# Substitutions in a minibinder against a Burkholderiales bacteriophage-related protein

The target is a bacteriophage-related protein from Burkholderiales.

Target sequence: MITLSVPVRNGRLAVIGQALDAGAAGGLLRLYSAPRPDIGQALAEQVLLAEVRLPQPCMGSLEGGRLVFAPIGQALCRRSGVAAWARLCNSDGRWVADLDAGLPESGAEVELSKLQVFAGGAVNVELAELTE

Starting binder sequence: MSEDEKEKEEYLEMFQEALEYAEEQGADEDLVDAIKDNRKFLKENWSELKDNGELEELLEALERIMRRIEEKAEQ

Co-folded model of the target and the binder:
Amino acid sequence: MITLSVPVRNGRLAVIGQALDAGAAGGLLRLYSAPRPDIGQALAEQVLLAEVRLPQPCMGSLEGGRLVFAPIGQALCRRSGVAAWARLCNSDGRWVADLDAGLPESGAEVELSKLQVFAGGAVNVELAELTE
Amino acid sequence: MSEDEKEKEEYLEMFQEALEYAEEQGADEDLVDAIKDNRKFLKENWSELKDNGELEELLEALERIMRRIEEKAEQ
């Protein structure tokens, strides 16, 4: 198990932010129902509940091995269900990273105002962050 | 029919009426589909939504959809 310096950890997180920012438009945050897929596993029963465009630049702060996204705000919901995880995609919708989603006290990378969502409704992304 | 089942049927009828109104107004397919999703989710998850206090949030979602239908009808 290698141990990385803070500058190197920040640099790795910056690559993620740059991938999300690379297109003409910002990247995407997509909220899904359970289960979160394993690496290499195609989506099957997961329901795409909401999609919101990330700010560009998407990085709010990056220090101490922690990337906090710039404010994302309200996601409009397409389908009803219980949000469990999120996918970060570049502007073309291609997969960049999968994150846990939960309420603020859950320890998830994406913090939501509520987990039960309904088609036509909305949910706030209260905070999104990545830690190395 | 129990009071709980009667209440469930009243909610389902409300969403059915909203769906019929949306179709009568020629609402966009995405708005019609949202109402269908709401009604199906309600039907399949009634007890859980009631026990968790989520019925108000579901009704708020329907109100948002209806507002969008009214806004587009005025264009």

All structures and binding effects described here are computed rather than measured.

1. Under the E54->F variant, interaction with the target is predicted to be favoured. In the starting design, E54 in binder helix 3 rests against target Q116. Phenylalanine keeps that contact and also reaches target F118, so the gain plausibly comes from placing an aromatic ring, rather than a carboxylate, beside a hydrophobic side chain. This variant becomes the parent, the design on which further substitutions are made and judged.

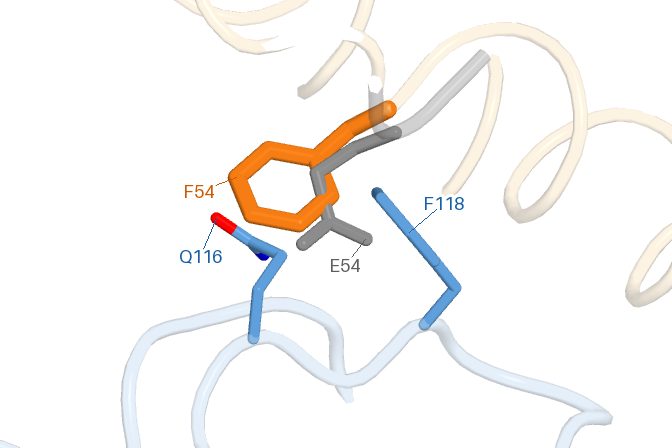
E54->F beside target Q116 and F118, with the old side chain in gray, the new one in orange and target residues in blue. Dashes in these pictures mark polar contacts in a single prediction; some don't hold up in repeat predictions, and the text doesn't count them.

2. Once E57->W, A61->F and I65->Y are in the sequence, predicted affinity is much lower. In the parent's helix 3, E57 lies against target F118, A61 grazes the target stretch from F118 to G121, and I65 meets target G120. The variant cannot be placed reliably on the target. Three large aromatic groups may crowd this helical face, although their separate effects are unknown. The parent is kept.

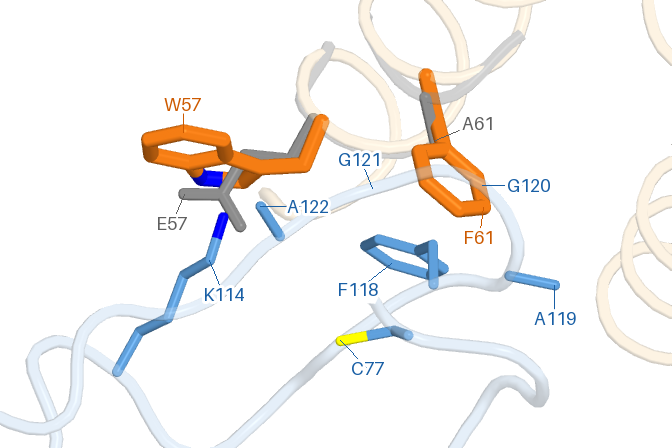
E57->W and A61->F, overlaid on the parent's pose, near target K114 and F118 to A122.

3. With L58->W in this binder, modelled binding goes down sharply. L58 in helix 3 contacts target F118, whereas the tryptophan variant has no dependable binding geometry. The indole is probably too large for the space between the binder helices and the target ring. Leucine is retained.

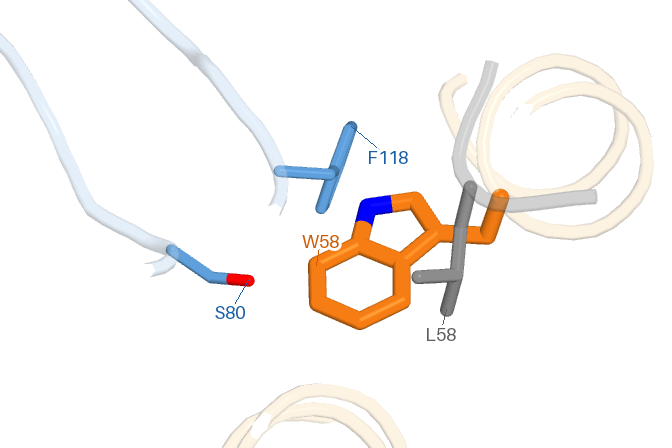
L58->W, overlaid on the parent's pose, with target S80 and F118.

4. For binding to the target, F41->Y is predicted to be beneficial. F41 in binder helix 2 sits against target S80, G81, Q116 and F118. Tyrosine preserves all of this packing and adds a hydrogen bond to Q116. The likely advantage is that its hydroxyl finds a polar partner while the ring keeps its fit. Y41 joins F54 in the new parent.

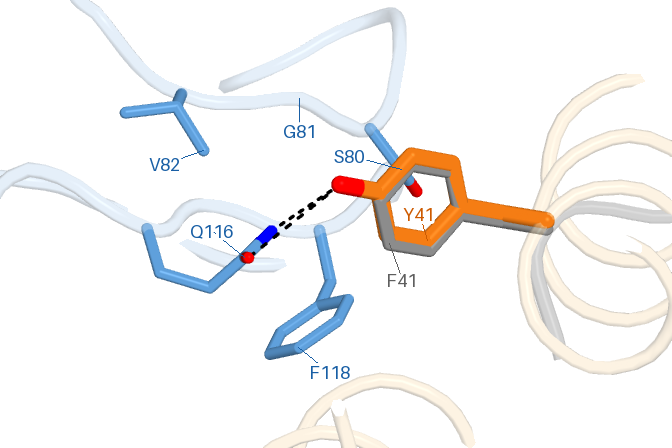
F41->Y among target S80, G81, V82, Q116 and F118.

5. Under the L58->A variant, the computed interaction is essentially unaffected. Alanine still touches target F118, and contacts appear elsewhere: binder N38 and A61 meet F118, and binder R64 meets target G121. These adjustments may compensate for the smaller side chain. The substitution is not carried forward.

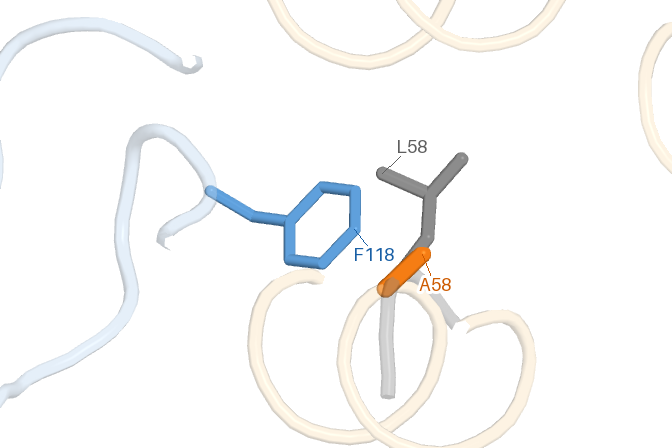
L58->A next to target F118.

6. Once A34->K, Y41->L and F54->Y are in the sequence, affinity is expected to be far lower. In the parent, A34 in helix 2 touches target A119, while Y41 and F54 both lie against target Q116 and F118. No trustworthy complex emerges for the variant. Leucine lacks the ring and hydrogen-bonding hydroxyl of Y41, which makes it a reasonable suspect, but the three substitutions are not separated here. The parent stands.

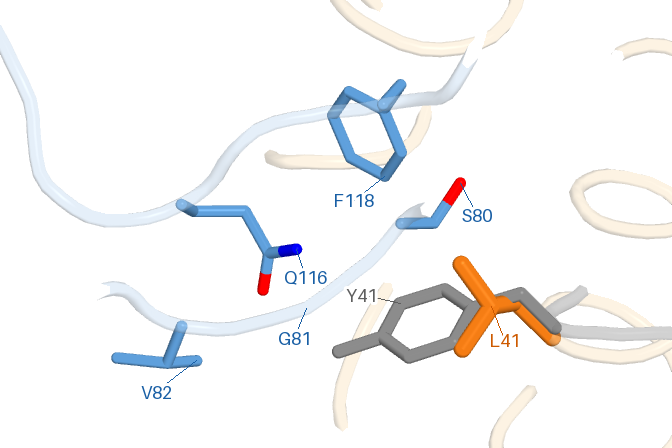
Y41->L, overlaid on the parent's pose, with target S80, G81, V82, Q116 and F118.

7. With L58->M in this binder, predicted binding stays about level. Methionine contacts target F118 as leucine does, and binder N38 gains a hydrogen bond to target S80. A flexible hydrophobic side chain of similar size appears to serve equally well in this part of helix 3. The parent keeps L58.

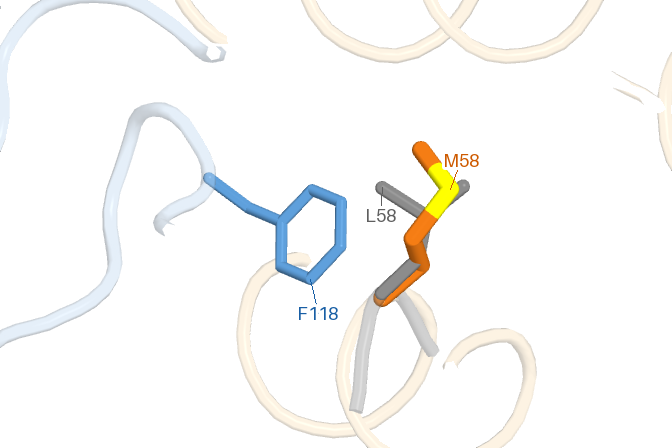
L58->M next to target F118.

8. For binding to the target, N38->G is computed to be roughly neutral. N38 in binder helix 2 forms a hydrogen bond with the backbone of target A119. Glycine gives this up and only brushes target S80. The bond therefore seems to contribute little overall, perhaps because water can satisfy the same groups. N38 remains in the parent.

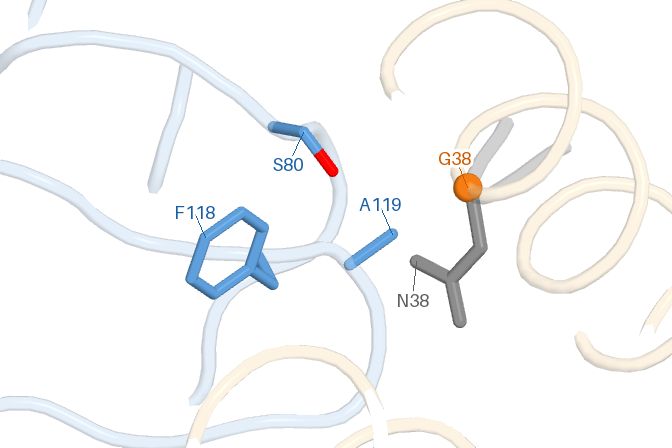
N38->G with target S80, F118 and A119.

9. Under the D37->P variant, interaction with the target is predicted to be strongly disfavoured. D37 in binder helix 2 lies against target R79 and A119 and forms hydrogen bonds with the backbone and side chain of target S80. With proline, the binder has no well-defined position on the target. Proline cannot reproduce the carboxylate's bonds and also tends to distort helices, so either effect could be responsible. The variant is discarded.

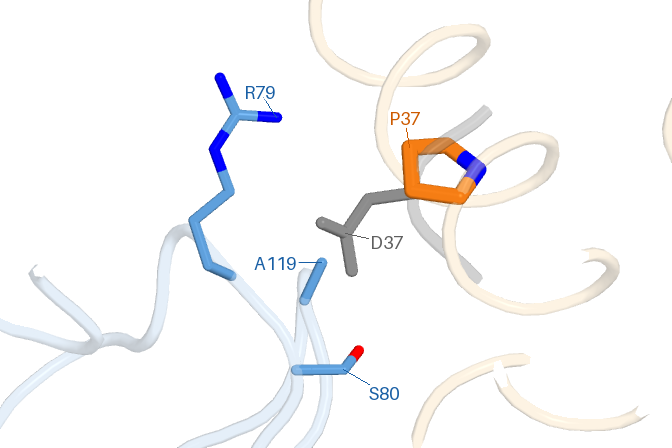
D37->P with target R79, S80 and A119.

10. Once L49->F, E57->A and L58->V are in the sequence, modelled affinity is much lower. Binder position 49 in helix 2 and positions 57 and 58 in helix 3 all still contact target F118. However, alanine loses the salt bridge from E57 to target K114, and binder D37 no longer rests against target R79. A new hydrogen bond from binder N38 to target S80 and a contact between binder R64 and target G121 do not make up the difference. The lost charge pair and altered shapes around F118 may both matter, but no single substitution can be blamed. The parent is unchanged.

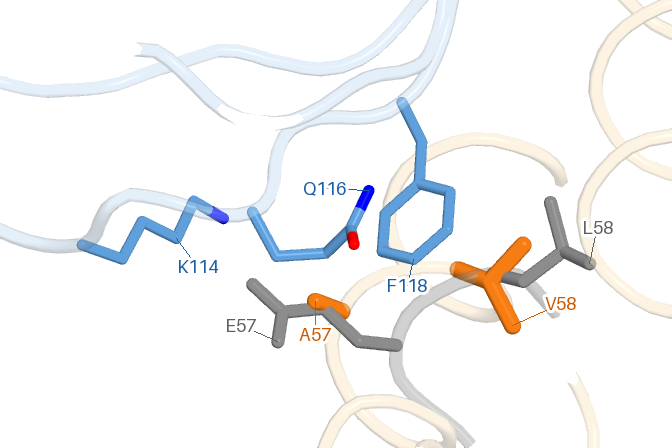
E57->A and L58->V with target K114, Q116 and F118.

11. With A61->Y in this binder, computed binding goes down. A61 in helix 3 only skims target F118 to G121. Tyrosine makes fuller contact with F118 and G121 and forms a hydrogen bond with target K114, while binder N38 gains one with target S80. At the same time, binder I65 loses its contact with target G120. The large ring may hold the helix away from the target, at a cost that outweighs the added contacts. Alanine is retained.

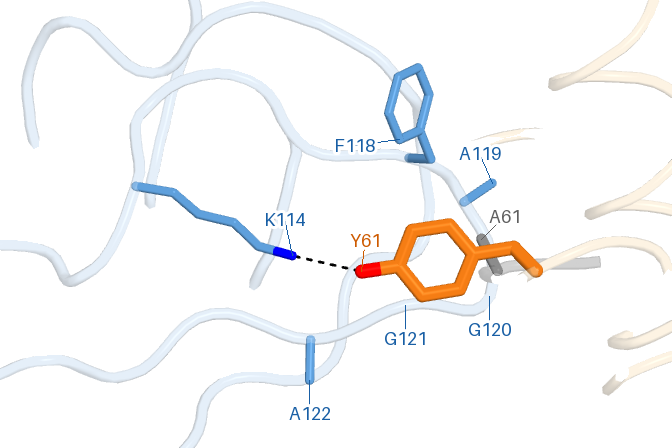
A61->Y with target K114 and F118 to A122.

12. For binding to the target, E57->T is predicted to be about neutral. Threonine in helix 3 replaces the salt bridge to target K114 with simple packing and stays against target F118, while binder R64 picks up a contact with target G121. The charge pair thus appears dispensable, at least when these contacts are present. The parent keeps E57.

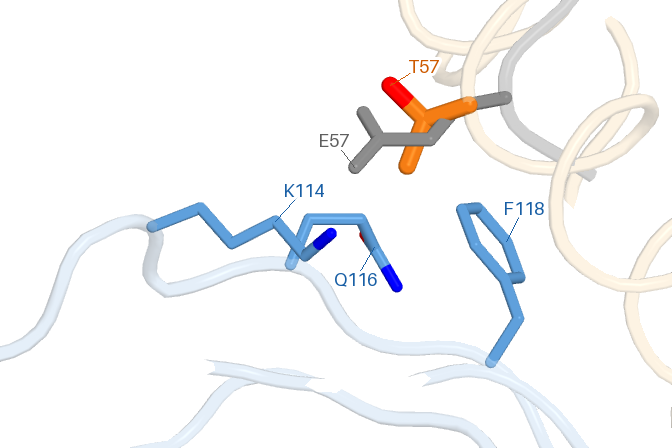
E57->T with target K114, Q116 and F118.

13. Under the variant combining E48->R, E57->D and I65->T, the modelled interaction is favoured. E48 in binder helix 2 has no persistent target contact, whereas arginine forms a hydrogen bond with target Q116. In helix 3, the shorter D57 preserves the salt bridge to target K114 and the contact with target F118. T65 only grazes target A119 and G120, where I65 sits against G120, and binder D37 gains packing against target S80. The long hydrogen-bond donor at position 48 is an attractive explanation, but its contribution is not isolated. All three substitutions pass into the new parent.

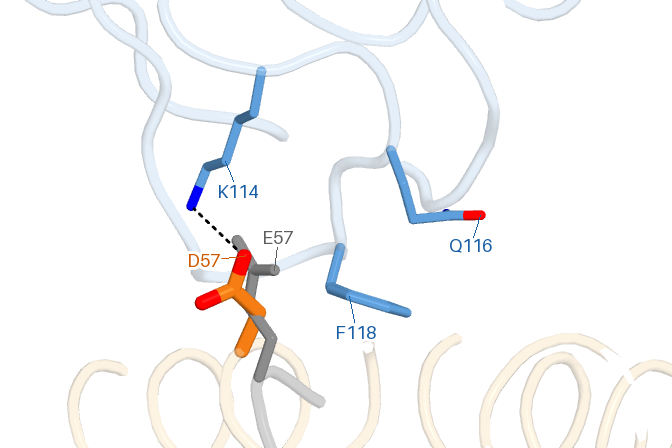
E57->D with target K114, Q116 and F118.

14. Once K36->R, F54->V and L55->V are in the sequence, affinity is expected to be lower. Binder positions 36 in helix 2 and 55 in helix 3 make no lasting target contact before or after the change. V54 still meets target Q116 but no longer reaches F118. Binder D37 also loses its packing and salt bridge with target R79 and its bond to the target S80 backbone, although binder N38 gains a hydrogen bond to S80. The result fits the value of a ring at position 54 suggested by variant 1, though the other substitutions could act indirectly. None is kept.

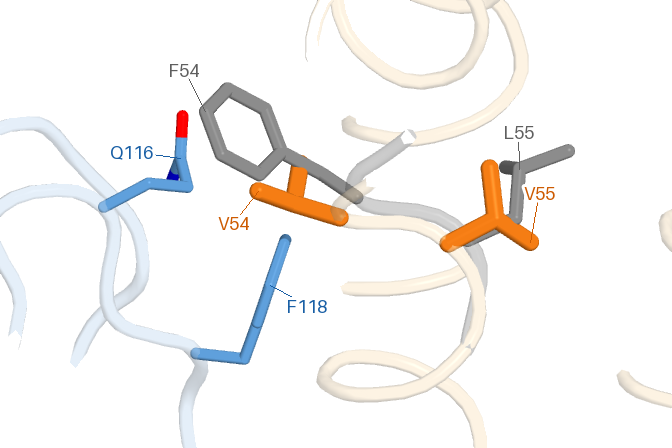
F54->V and L55->V with target Q116 and F118.

15. With A34->M, F54->Y and E74->R in this binder, predicted binding hardly moves. Methionine in helix 2 keeps alanine's contact with target A119 and extends to target G120. In helix 3, Y54 lies against target Q116 and F118 as F54 does, and position 74 has no stable target contact with either side chain. Unless opposing effects cancel, either ring suits position 54 and the extra reach at position 34 adds little. The parent is retained.

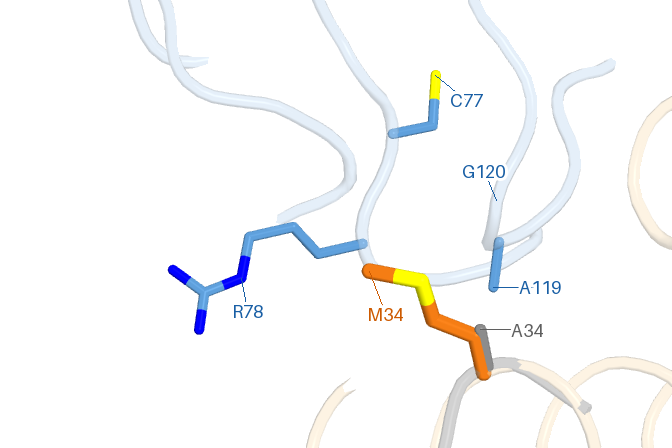
A34->M with target C77, R78, A119 and G120.

16. For binding to the target, the combination of D37->E, R48->L and F54->Y is computed to be detrimental. E37 in binder helix 2 keeps aspartate's packing, its salt bridge to target R79 and its bond to the target S80 backbone, but loses the bond to the S80 side chain. L48 cannot make arginine's hydrogen bond and scarcely reaches target Q116. Binder Y54 preserves the contacts with target Q116 and F118, and binder N38 gains a hydrogen bond to S80. Since Y54 is tolerated in variant 15, the lost bonds at positions 37 and 48 are the likelier causes, in unknown proportion. The variant is not adopted.

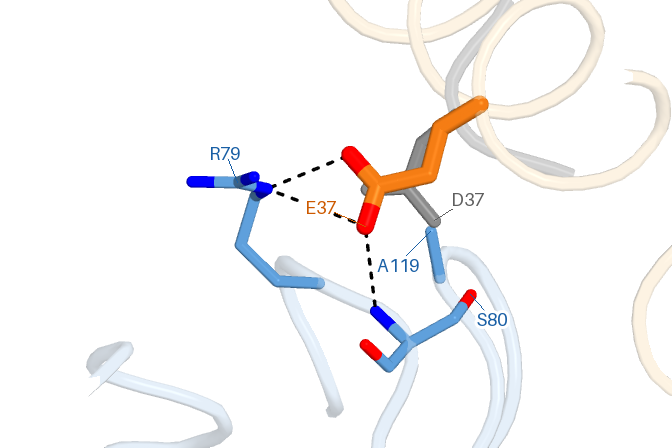
D37->E with target R79, S80 and A119.

The best design overall is variant 13, which carries F41->Y, E48->R, E54->F, E57->D and I65->T. It is predicted to bind far better than the starting design, and its interface is modelled with confidence.

Final binder sequence: MSEDEKEKEEYLEMFQEALEYAEEQGADEDLVDAIKDNRKYLKENWSRLKDNGFLEDLLEALERTMRRIEEKAEQ

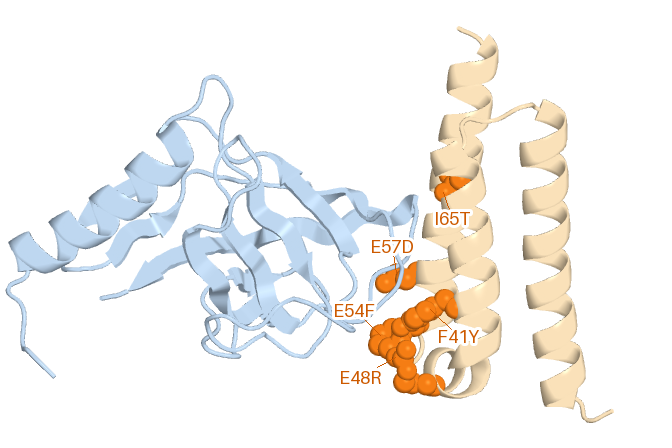
The final complex, with the target in pale blue, the binder in pale orange and side chains that differ from the start as orange spheres.

The predictions favour a binder that surrounds target F118 with aromatic and aliphatic side chains while offering hydrogen bonds to nearby Q116. Binder Y41, L49, F54, L58 and A61 supply this nonpolar packing. The clearest gains come from an aromatic ring at position 54 and from tyrosine at position 41, each of which contacts both target residues. Binder R48 also bonds to Q116, although its benefit is seen only together with D57 and T65.

At the target loop containing R79 and S80, the predictions favour aspartate at binder position 37, where it combines a salt bridge with hydrogen bonds to backbone and side chain. Binder D57 pairs with target K114, but threonine does about as well as glutamate at that position. Position 38 tolerates glycine, and position 58 accepts alanine or methionine in place of leucine.

The substitutions to avoid, on these predictions, are tryptophan at binder position 58, a large ring at position 61 and proline at position 37. Combinations that remove the ring at position 41 or 54 also fare poorly, as does L49->F with E57->A and L58->V. Added bulk appears useful only where it reaches the target without disturbing the fit of the two binder helices.